# Varying a nanobody against an ECF sigma factor

The starting design is a nanobody modelled against helices of an RNA polymerase sigma-70 factor (ECF subfamily) from Nocardioidaceae.

Target: MSTANLSDPDLRRLLVRAATGDVEAFLDFYDATCAVTWRLELCRHGHADRAKDAVTRRYVGAWLHAAAQARSGLSARAWLLSLSPDLMPPLAWDDVARVGA

Starting nanobody: EVQLVESGGGLVQPGGSLRLSCAASRFPIFLEYMYWVRQAPGKGLEWVSEIEALDGTTKYPDSVKGRFTISRDNAKNTLYLQMNSLRPEDTAVYYCAASLFSIPGSGPGDADYRGQGTLVTVSS

Predicted structure:
């Protein structure tokens, strides 16, 4: 019952499934990776609301671009950390609608 | 296309309870601020609950606080509204709504997606 320490191949498989629209796979990916991500953003921002915003944007980016991990040459965890919420372009509903369609 | 489908409405007597559901597709709702809003006949939209992205902090206006509970099941990608101690003034069409990604503290007027609604009638 522990998803907190999934192997890199397991995380990569979750991202492949997430890229096809599998929300449960993405939730498993979030649960397995979120502790480090939250710690990082809390350290960076020093304010819970800003850290939450940064975590949210990172995982939205990960959801929208999950297929890119396979091309990145990085482990799934390194790839997730390489996504920068401060450098991601603002999301528009048109972009969300295309992904969600 | 993101879709939100509400269900669970119906006719109930004052003091009764109902549980509304909102099934979402093609987007993980735990990454969104999600809302229940309602529209009584001849009136505008009124928000009645909010659940925040990620940690799931909930908020309610005074008119429903203590009676309504928003929750979500992230694995089923479904939002719920448990309504207890219903009153005739709770009669309305209830909608679930989503805001844009990563818009913390957005009010119901900023929601970009809304379902078709489910009618709740509270009458003796």
């Amino acid at each position: 019952m522990s998803t907190a320490n999934l192997s890199d191949p397991d995380l990569r498989r979750l991202l492949v499934r997430a890229a096809t629209g599998d929300v449960e796979a993405f939730l498993d990916f979030y649960d397995a990776t979120c502790a480090v991500t939250w710690r990082l953003e809390l350290c960076r921002h020093g304010h819970a609301d800003r850290a939450k915003d940064a975590v949210t944007r990172r995982y939205v980016g990960a959801w929208l671009h999950a297929a890119a991990q396979a091309r990145s040459g990085l482990s799934a965890r390194a790839w997730l950390l390489s996504l920068s919420p401060d450098l991601m372009p603002p999301l528009a509903w048109d972009d969300v609608a295309r992904v969600g369609a | 296309e993101v879709q939100l489908v509400e269900s669970g409405g119906g006719l109930v007597q004052p003091g009764g309870s109902l549980r509304l559901s909102c099934a979402a597709s093609r987007f993980p709702i735990f990454l969104e601020y999600m809302y229940w809003v309602r529209q009584a006949p001849g009136k505008g939209l009124e928000w009645v609950s909010e659940i925040e992205a990620l940690d799931g902090t909930t908020k309610y206006p005074d008119s429903v606080k203590g009676r309504f509970t928003i929750s979500r099941d992230n694995a089923k990608n479904t939002l719920y509204l448990q309504m207890n101690s219903l009153r005739p003034e709770d009669t309305a069409v209830y909608y679930c709504a989503a805001s844009l990604f990563s818009i913390p503290g957005s009010g119901p007027g900023d929601a970009d997606y809304r379902g078709q609604g489910t009618l709740v009638t509270v009458s003796s």

Numbering runs sequentially along each chain and follows no antibody scheme. Every structure and effect on binding here is a prediction model's judgment, with nothing measured.

In the binder's CDR1 loop, P28 rests on target V23 and W63, F30 on target F26, L27 and Y30, and L31 on target F26, Y59 and V60. In CDR2, L54 sits among target Y30, W38, V55 and T56, while E52 and D55 form salt bridges with target K52. CDR3 lies against target L91, W93 and V96, near the C-terminus.

Each variant is compared with the parent sequence, meaning the best design so far.

## F101M/S102H

What follows from putting methionine and histidine side by side in CDR3?

Prediction: The variant scores below the parent sequence. M101 lies against target R57, whereas F101 meets target L91 and V96. H102 loses serine's faint touch on R57. Either mutation could be responsible.

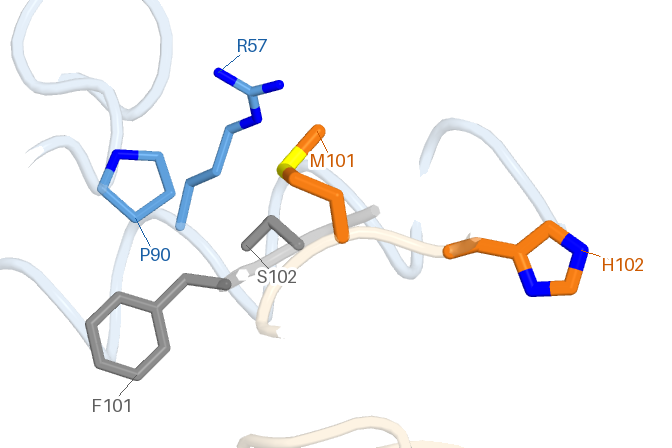
F101M/S102H overlaid near target R57 and P90, with old side chains gray, new ones orange and target residues blue. In every panel, a dashed line is a polar contact in that particular model; the description keeps to bonds found in a majority of the models.

## F101D

How does aspartate compare with phenylalanine in CDR3?

Prediction: Predicted affinity rises, and F101D joins the parent sequence. Aspartate gives up target L91 and V96 without finding a steady partner. Elsewhere, binder V2 and A98 gain contact with target W93, and binder L54 with target K52, so the benefit may come indirectly from how the binder settles.

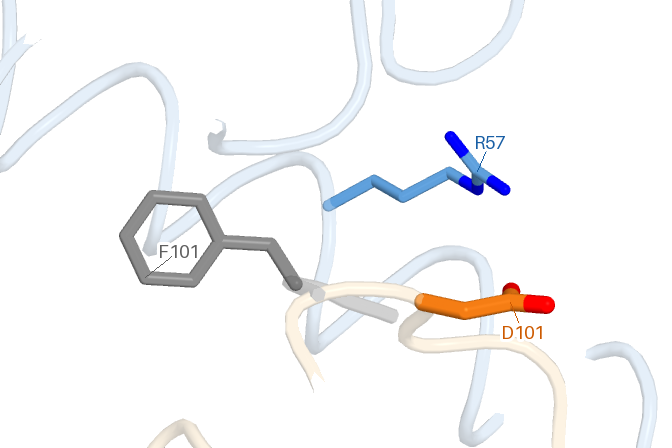
F101D overlaid near target R57.

## F27G/L100I

What if CDR1 takes a glycine and CDR3 an isoleucine?

Prediction: This pair scores far below the parent sequence, and the binder cannot be placed reliably. In the parent, F27 lies against target W63 and L91, and L100 against target A92. Glycine removes an aromatic ring and loosens the backbone, a plausible cost, though isoleucine may contribute.

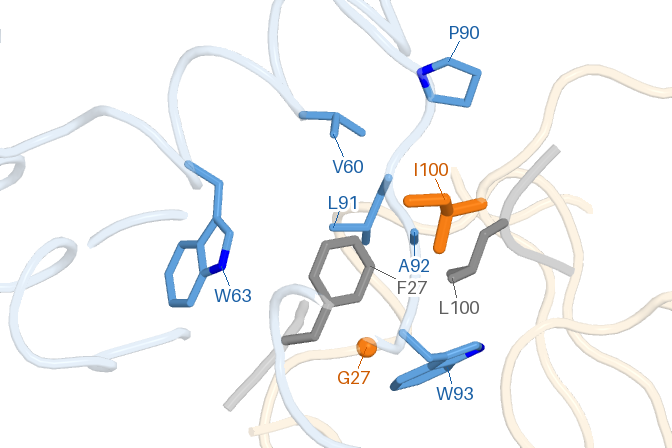
F27G/L100I on the parent's pose, with target V60, W63 and P90 through W93.

## L31I/D55Q

How does isoleucine in CDR1 fare alongside glutamine in CDR2?

Prediction: Predicted affinity falls. I31 keeps leucine's contacts with target Y59 and V60 and adds F26 and W63. Q55 trades the salt bridge with target K52 for contact with target W38, and binder L54 also loses K52. The missing charge pair probably outweighs the added packing.

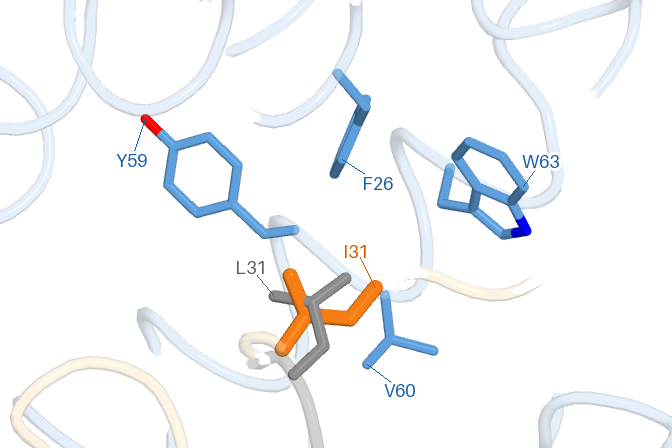
L31I with target F26, Y59, V60 and W63.

## P28K/L54V

What do lysine in CDR1 and valine in CDR2 do together?

Prediction: Predicted affinity falls sharply, leaving no trustworthy pose. Lysine brings a charge to where proline meets nonpolar target V23 and W63. Valine shortens the side chain that reaches target Y30 and W38. Both could plausibly hurt.

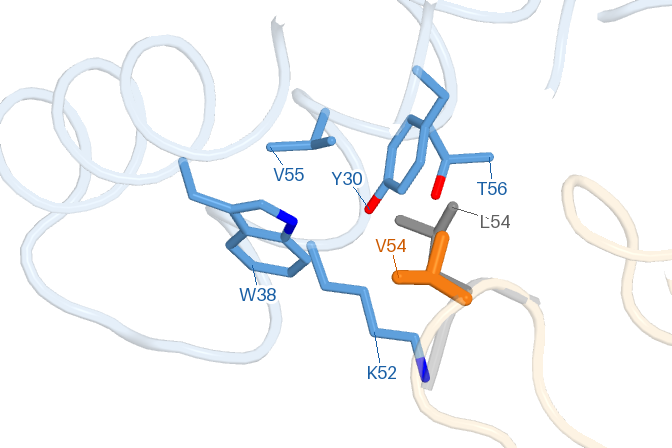
L54V on the parent's pose, with target Y30, W38, K52, V55 and T56.

## D55Y/Y113W

What happens with tyrosine in CDR2 and tryptophan in CDR3?

Prediction: The variant scores below the parent sequence. Y55 rests on target W38 and K52 but cannot form aspartate's salt bridge. W113 still touches target W93, without tyrosine's hydrogen bond to its backbone. Larger rings seem a poor exchange for these polar interactions.

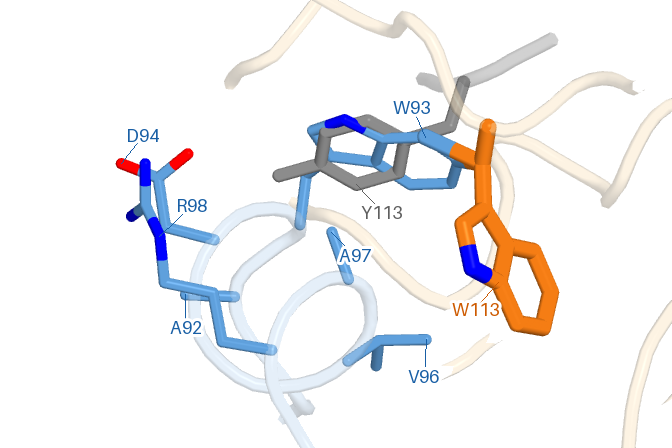
Y113W with target A92, W93, D94, V96, A97 and R98.

## R26W/E52Y

What if charged residues in CDR1 and CDR2 become aromatic?

Prediction: The result scores far below the parent sequence, with its placement uncertain. Binder R26 only grazes target W63 in the parent, whereas E52 pairs with target K52. Losing that salt bridge is a likely cost, although a bulky tryptophan could also disturb CDR1.

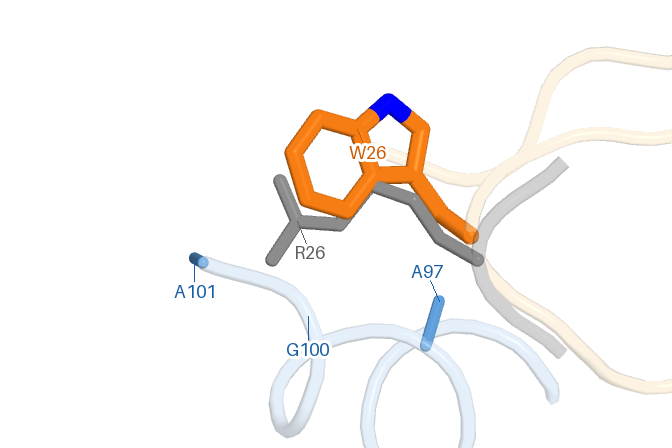
R26W with target A97, G100 and A101.

## P28V/L100M

Where do valine in CDR1 and methionine in CDR3 leave the design?

Prediction: It scores about level with the parent sequence, which is retained. V28 meets target V23 and W63 as proline does, suggesting that another compact nonpolar residue can serve. M100 loses leucine's contact with target A92. The pose shifts, parting binder F30 from target F26 and binder A98 from target W93, at no clear net cost.

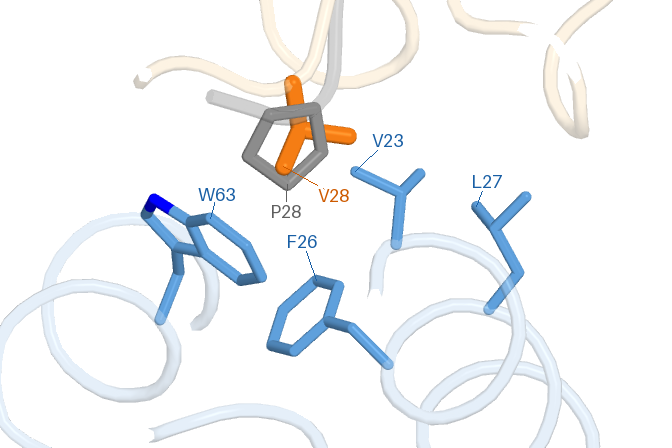
P28V with target V23, F26, L27 and W63.

## L54S

What is the effect of exchanging this CDR2 leucine for serine?

Prediction: Predicted affinity falls steeply, and no dependable pose emerges. Leucine fills the space among target Y30, W38, K52, V55 and T56. Small, polar serine presumably leaves it unfilled. Because the mutation comes alone, the loss can be assigned to position 54.

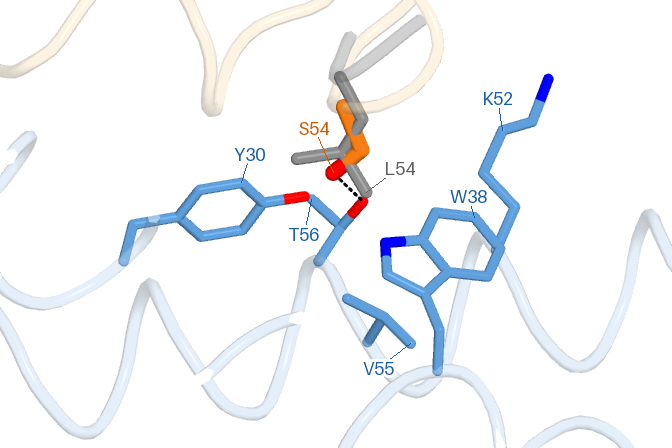
L54S with target Y30, W38, K52, V55 and T56.

## A98F/P104E

How does CDR3 respond to an added ring and an added acid?

Prediction: Predicted affinity is essentially unchanged, and neither mutation is kept. F98 loses alanine's contact with target W93, while position 104 has no steady partner before or after. That W93 contact appears to matter little.

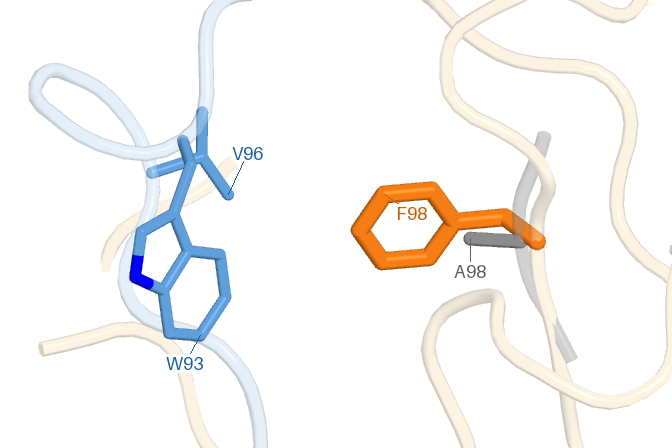
A98F with target W93 and V96.

## A53P/T57K

What comes of placing proline and lysine in CDR2?

Prediction: The variant scores above the parent sequence, and both mutations are carried forward. P53 rests on target T56, replacing alanine's backbone hydrogen bond to target K52. Where threonine has no steady partner, K57 forms a salt bridge with target D49, though it also approaches the like charge of K52. The new pairing, a stiffer loop or both may explain the gain.

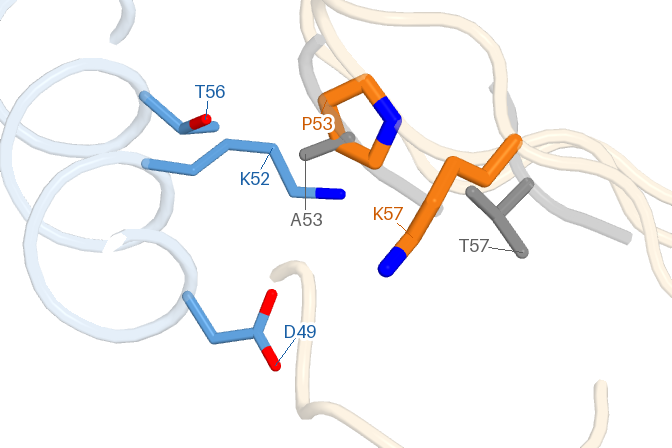
A53P/T57K with target D49, K52 and T56.

## P28L/L54V

What if valine in CDR2 now accompanies leucine in CDR1?

Prediction: Predicted affinity falls. L28 keeps target V23 and W63 and adds F26, but V54 holds only target W38 and T56, losing Y30, K52 and V55. The binder shifts, its F30 leaving target F26 and its N77 leaving target V23. Valine seems too short, although L28 may share the blame.

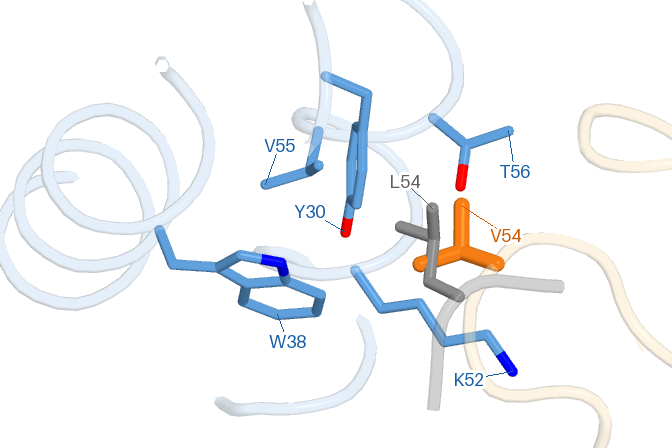
L54V with target Y30, W38, K52, V55 and T56.

## F30P/L54D

How do proline in CDR1 and aspartate in CDR2 fare?

Prediction: They score far below the parent sequence, without a credible binding pose. Proline removes the ring that covers target F26, L27 and Y30. Aspartate puts a charge in leucine's largely nonpolar site, where shedding water is probably costly.

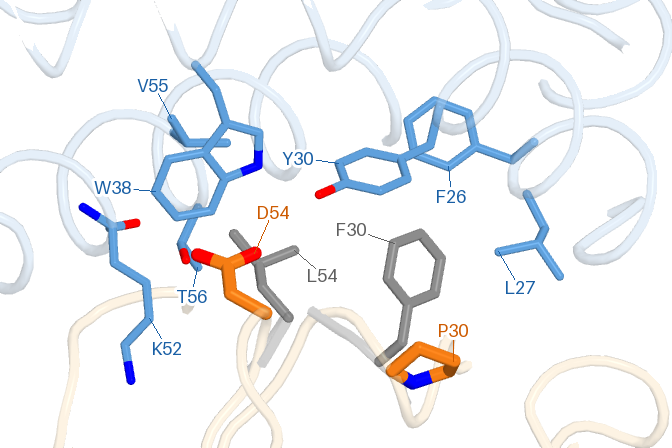
F30P/L54D on the parent's pose, with target F26, L27, Y30, W38, K52, V55 and T56.

## F30I/E52K

What results from isoleucine in CDR1 and a charge reversal in CDR2?

Prediction: Predicted affinity falls a long way. Of phenylalanine's contacts with target F26, L27 and Y30, isoleucine keeps only a light touch on L27. The binder's new lysine has no steady partner, and the salt bridges from binder positions 52 and 55 to target K52 both vanish. Lost packing and lost charge pairing probably both count.

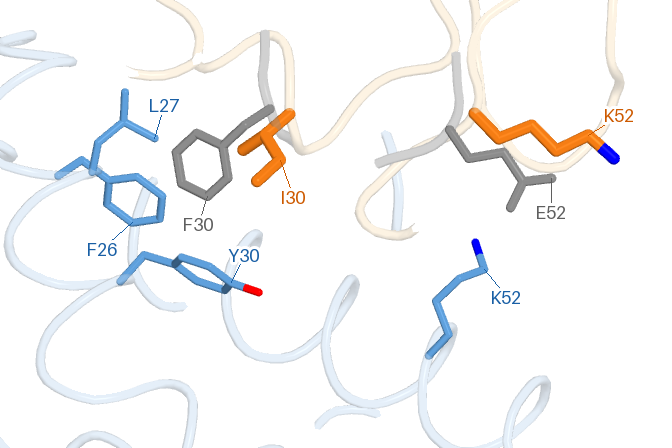
F30I/E52K with target F26, L27, Y30 and K52.

## G105S

What does serine do in place of this CDR3 glycine?

Prediction: The variant scores about the same, so the parent sequence stands. Neither residue steadily touches the target. Binder L100 and D112 gain contact with target W93 without evident benefit.

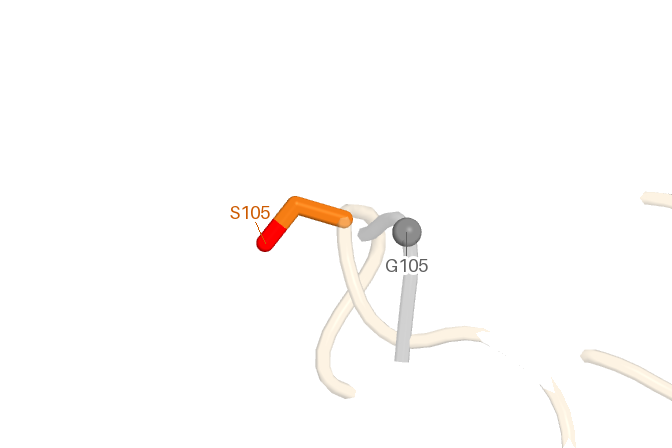
G105S overlaid, with no target residue close enough to draw.

## S102E/G105P

What about proline at that position, with glutamate nearby in CDR3?

Prediction: Predicted affinity rises, and the pair enters the parent sequence. Neither position has a steady target contact before or after, so contacts do not explain the gain. Proline might restrict the loop's shape, or the added charge might act at a distance.

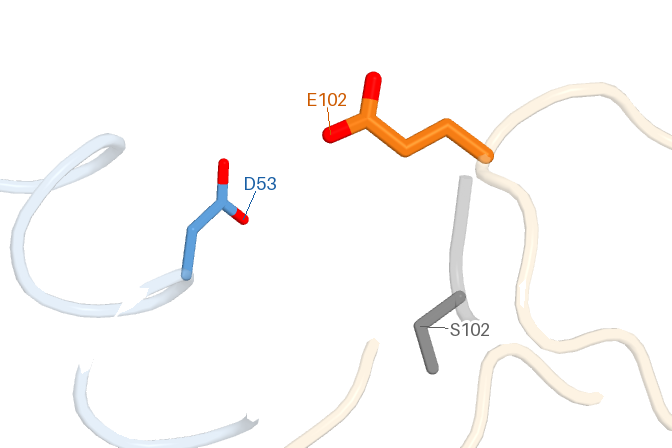
S102E overlaid near target D53.

## P28F

How does phenylalanine compare with proline in CDR1?

Prediction: It scores far below the parent sequence, and the binder's position becomes uncertain. Proline fits against target V23 and W63. Phenylalanine is also nonpolar, so its bulk is the likelier problem, especially as the variant carrying valine here holds level.

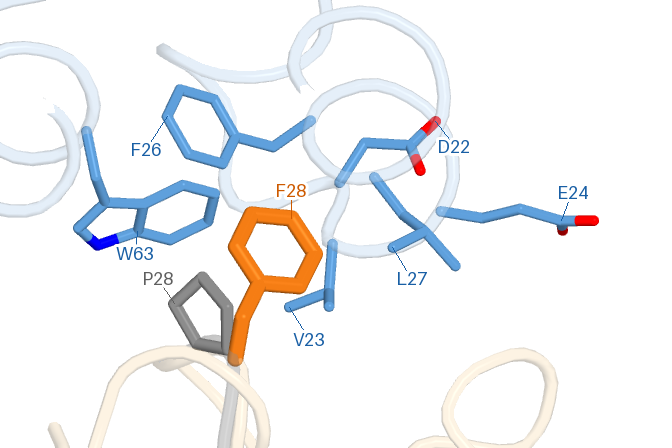
P28F on the parent's pose, with target D22, V23, E24, F26, L27 and W63.

## P28R/L31Q

What happens when CDR1 takes arginine and glutamine?

Prediction: Predicted affinity falls heavily, with no reliable pose. In the parent, P28 and L31 cover a nonpolar surface formed by target V23, F26, Y59, V60 and W63. A long charged side chain and a polar amide probably both suit it poorly, though their effects cannot be separated.

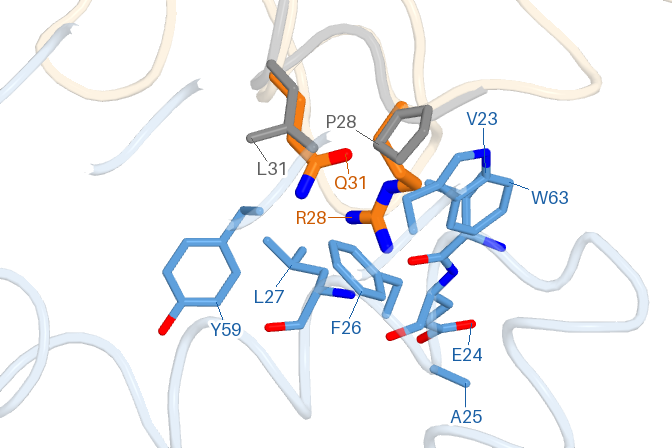
P28R/L31Q on the parent's pose, with target V23 through L27, Y59 and W63.

## The resulting design

The best design carries A53P/T57K/F101D/S102E/G105P and scores far above the start, with a confidently predicted interface.

Final nanobody: EVQLVESGGGLVQPGGSLRLSCAASRFPIFLEYMYWVRQAPGKGLEWVSEIEPLDGKTKYPDSVKGRFTISRDNAKNTLYLQMNSLRPEDTAVYYCAASLDEIPPSGPGDADYRGQGTLVTVSS

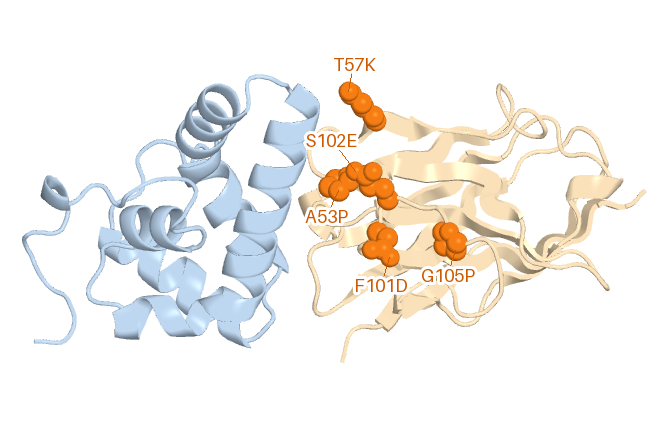
The final complex, with the target pale blue, the binder pale orange and side chains changed from the start as orange spheres.

## What this target wants from a binder

The predictions favor nonpolar side chains from CDR1 and CDR2 fitted closely to the target's helices. Binder position 54 prefers leucine, which reaches target Y30, W38 and V55; every variant with a smaller or polar residue there scores lower. Position 28 calls for something compact against target V23 and W63, either proline or perhaps valine. Aromatic F27 and F30 and aliphatic L31 complete the binder's nonpolar face, although the evidence for them comes from paired mutations. Framework N74 and N77 border it, touching target L27 and V23.

Beside this patch, the predictions favor matched charges: acids at binder positions 52 and 55 for target K52, and binder K57, introduced together with P53, for target D49.

CDR3 makes no steady contact in the final model, yet its sequence matters. D101 and the E102/P105 pair are favored, apparently indirectly, while extra contact with target W93 is no reliable gain.

The changes to avoid, on these predictions, are a large ring or a charge at binder position 28, a shorter or polar side chain at 54, removal of the CDR1 aromatic rings, and loss of the acids facing target K52.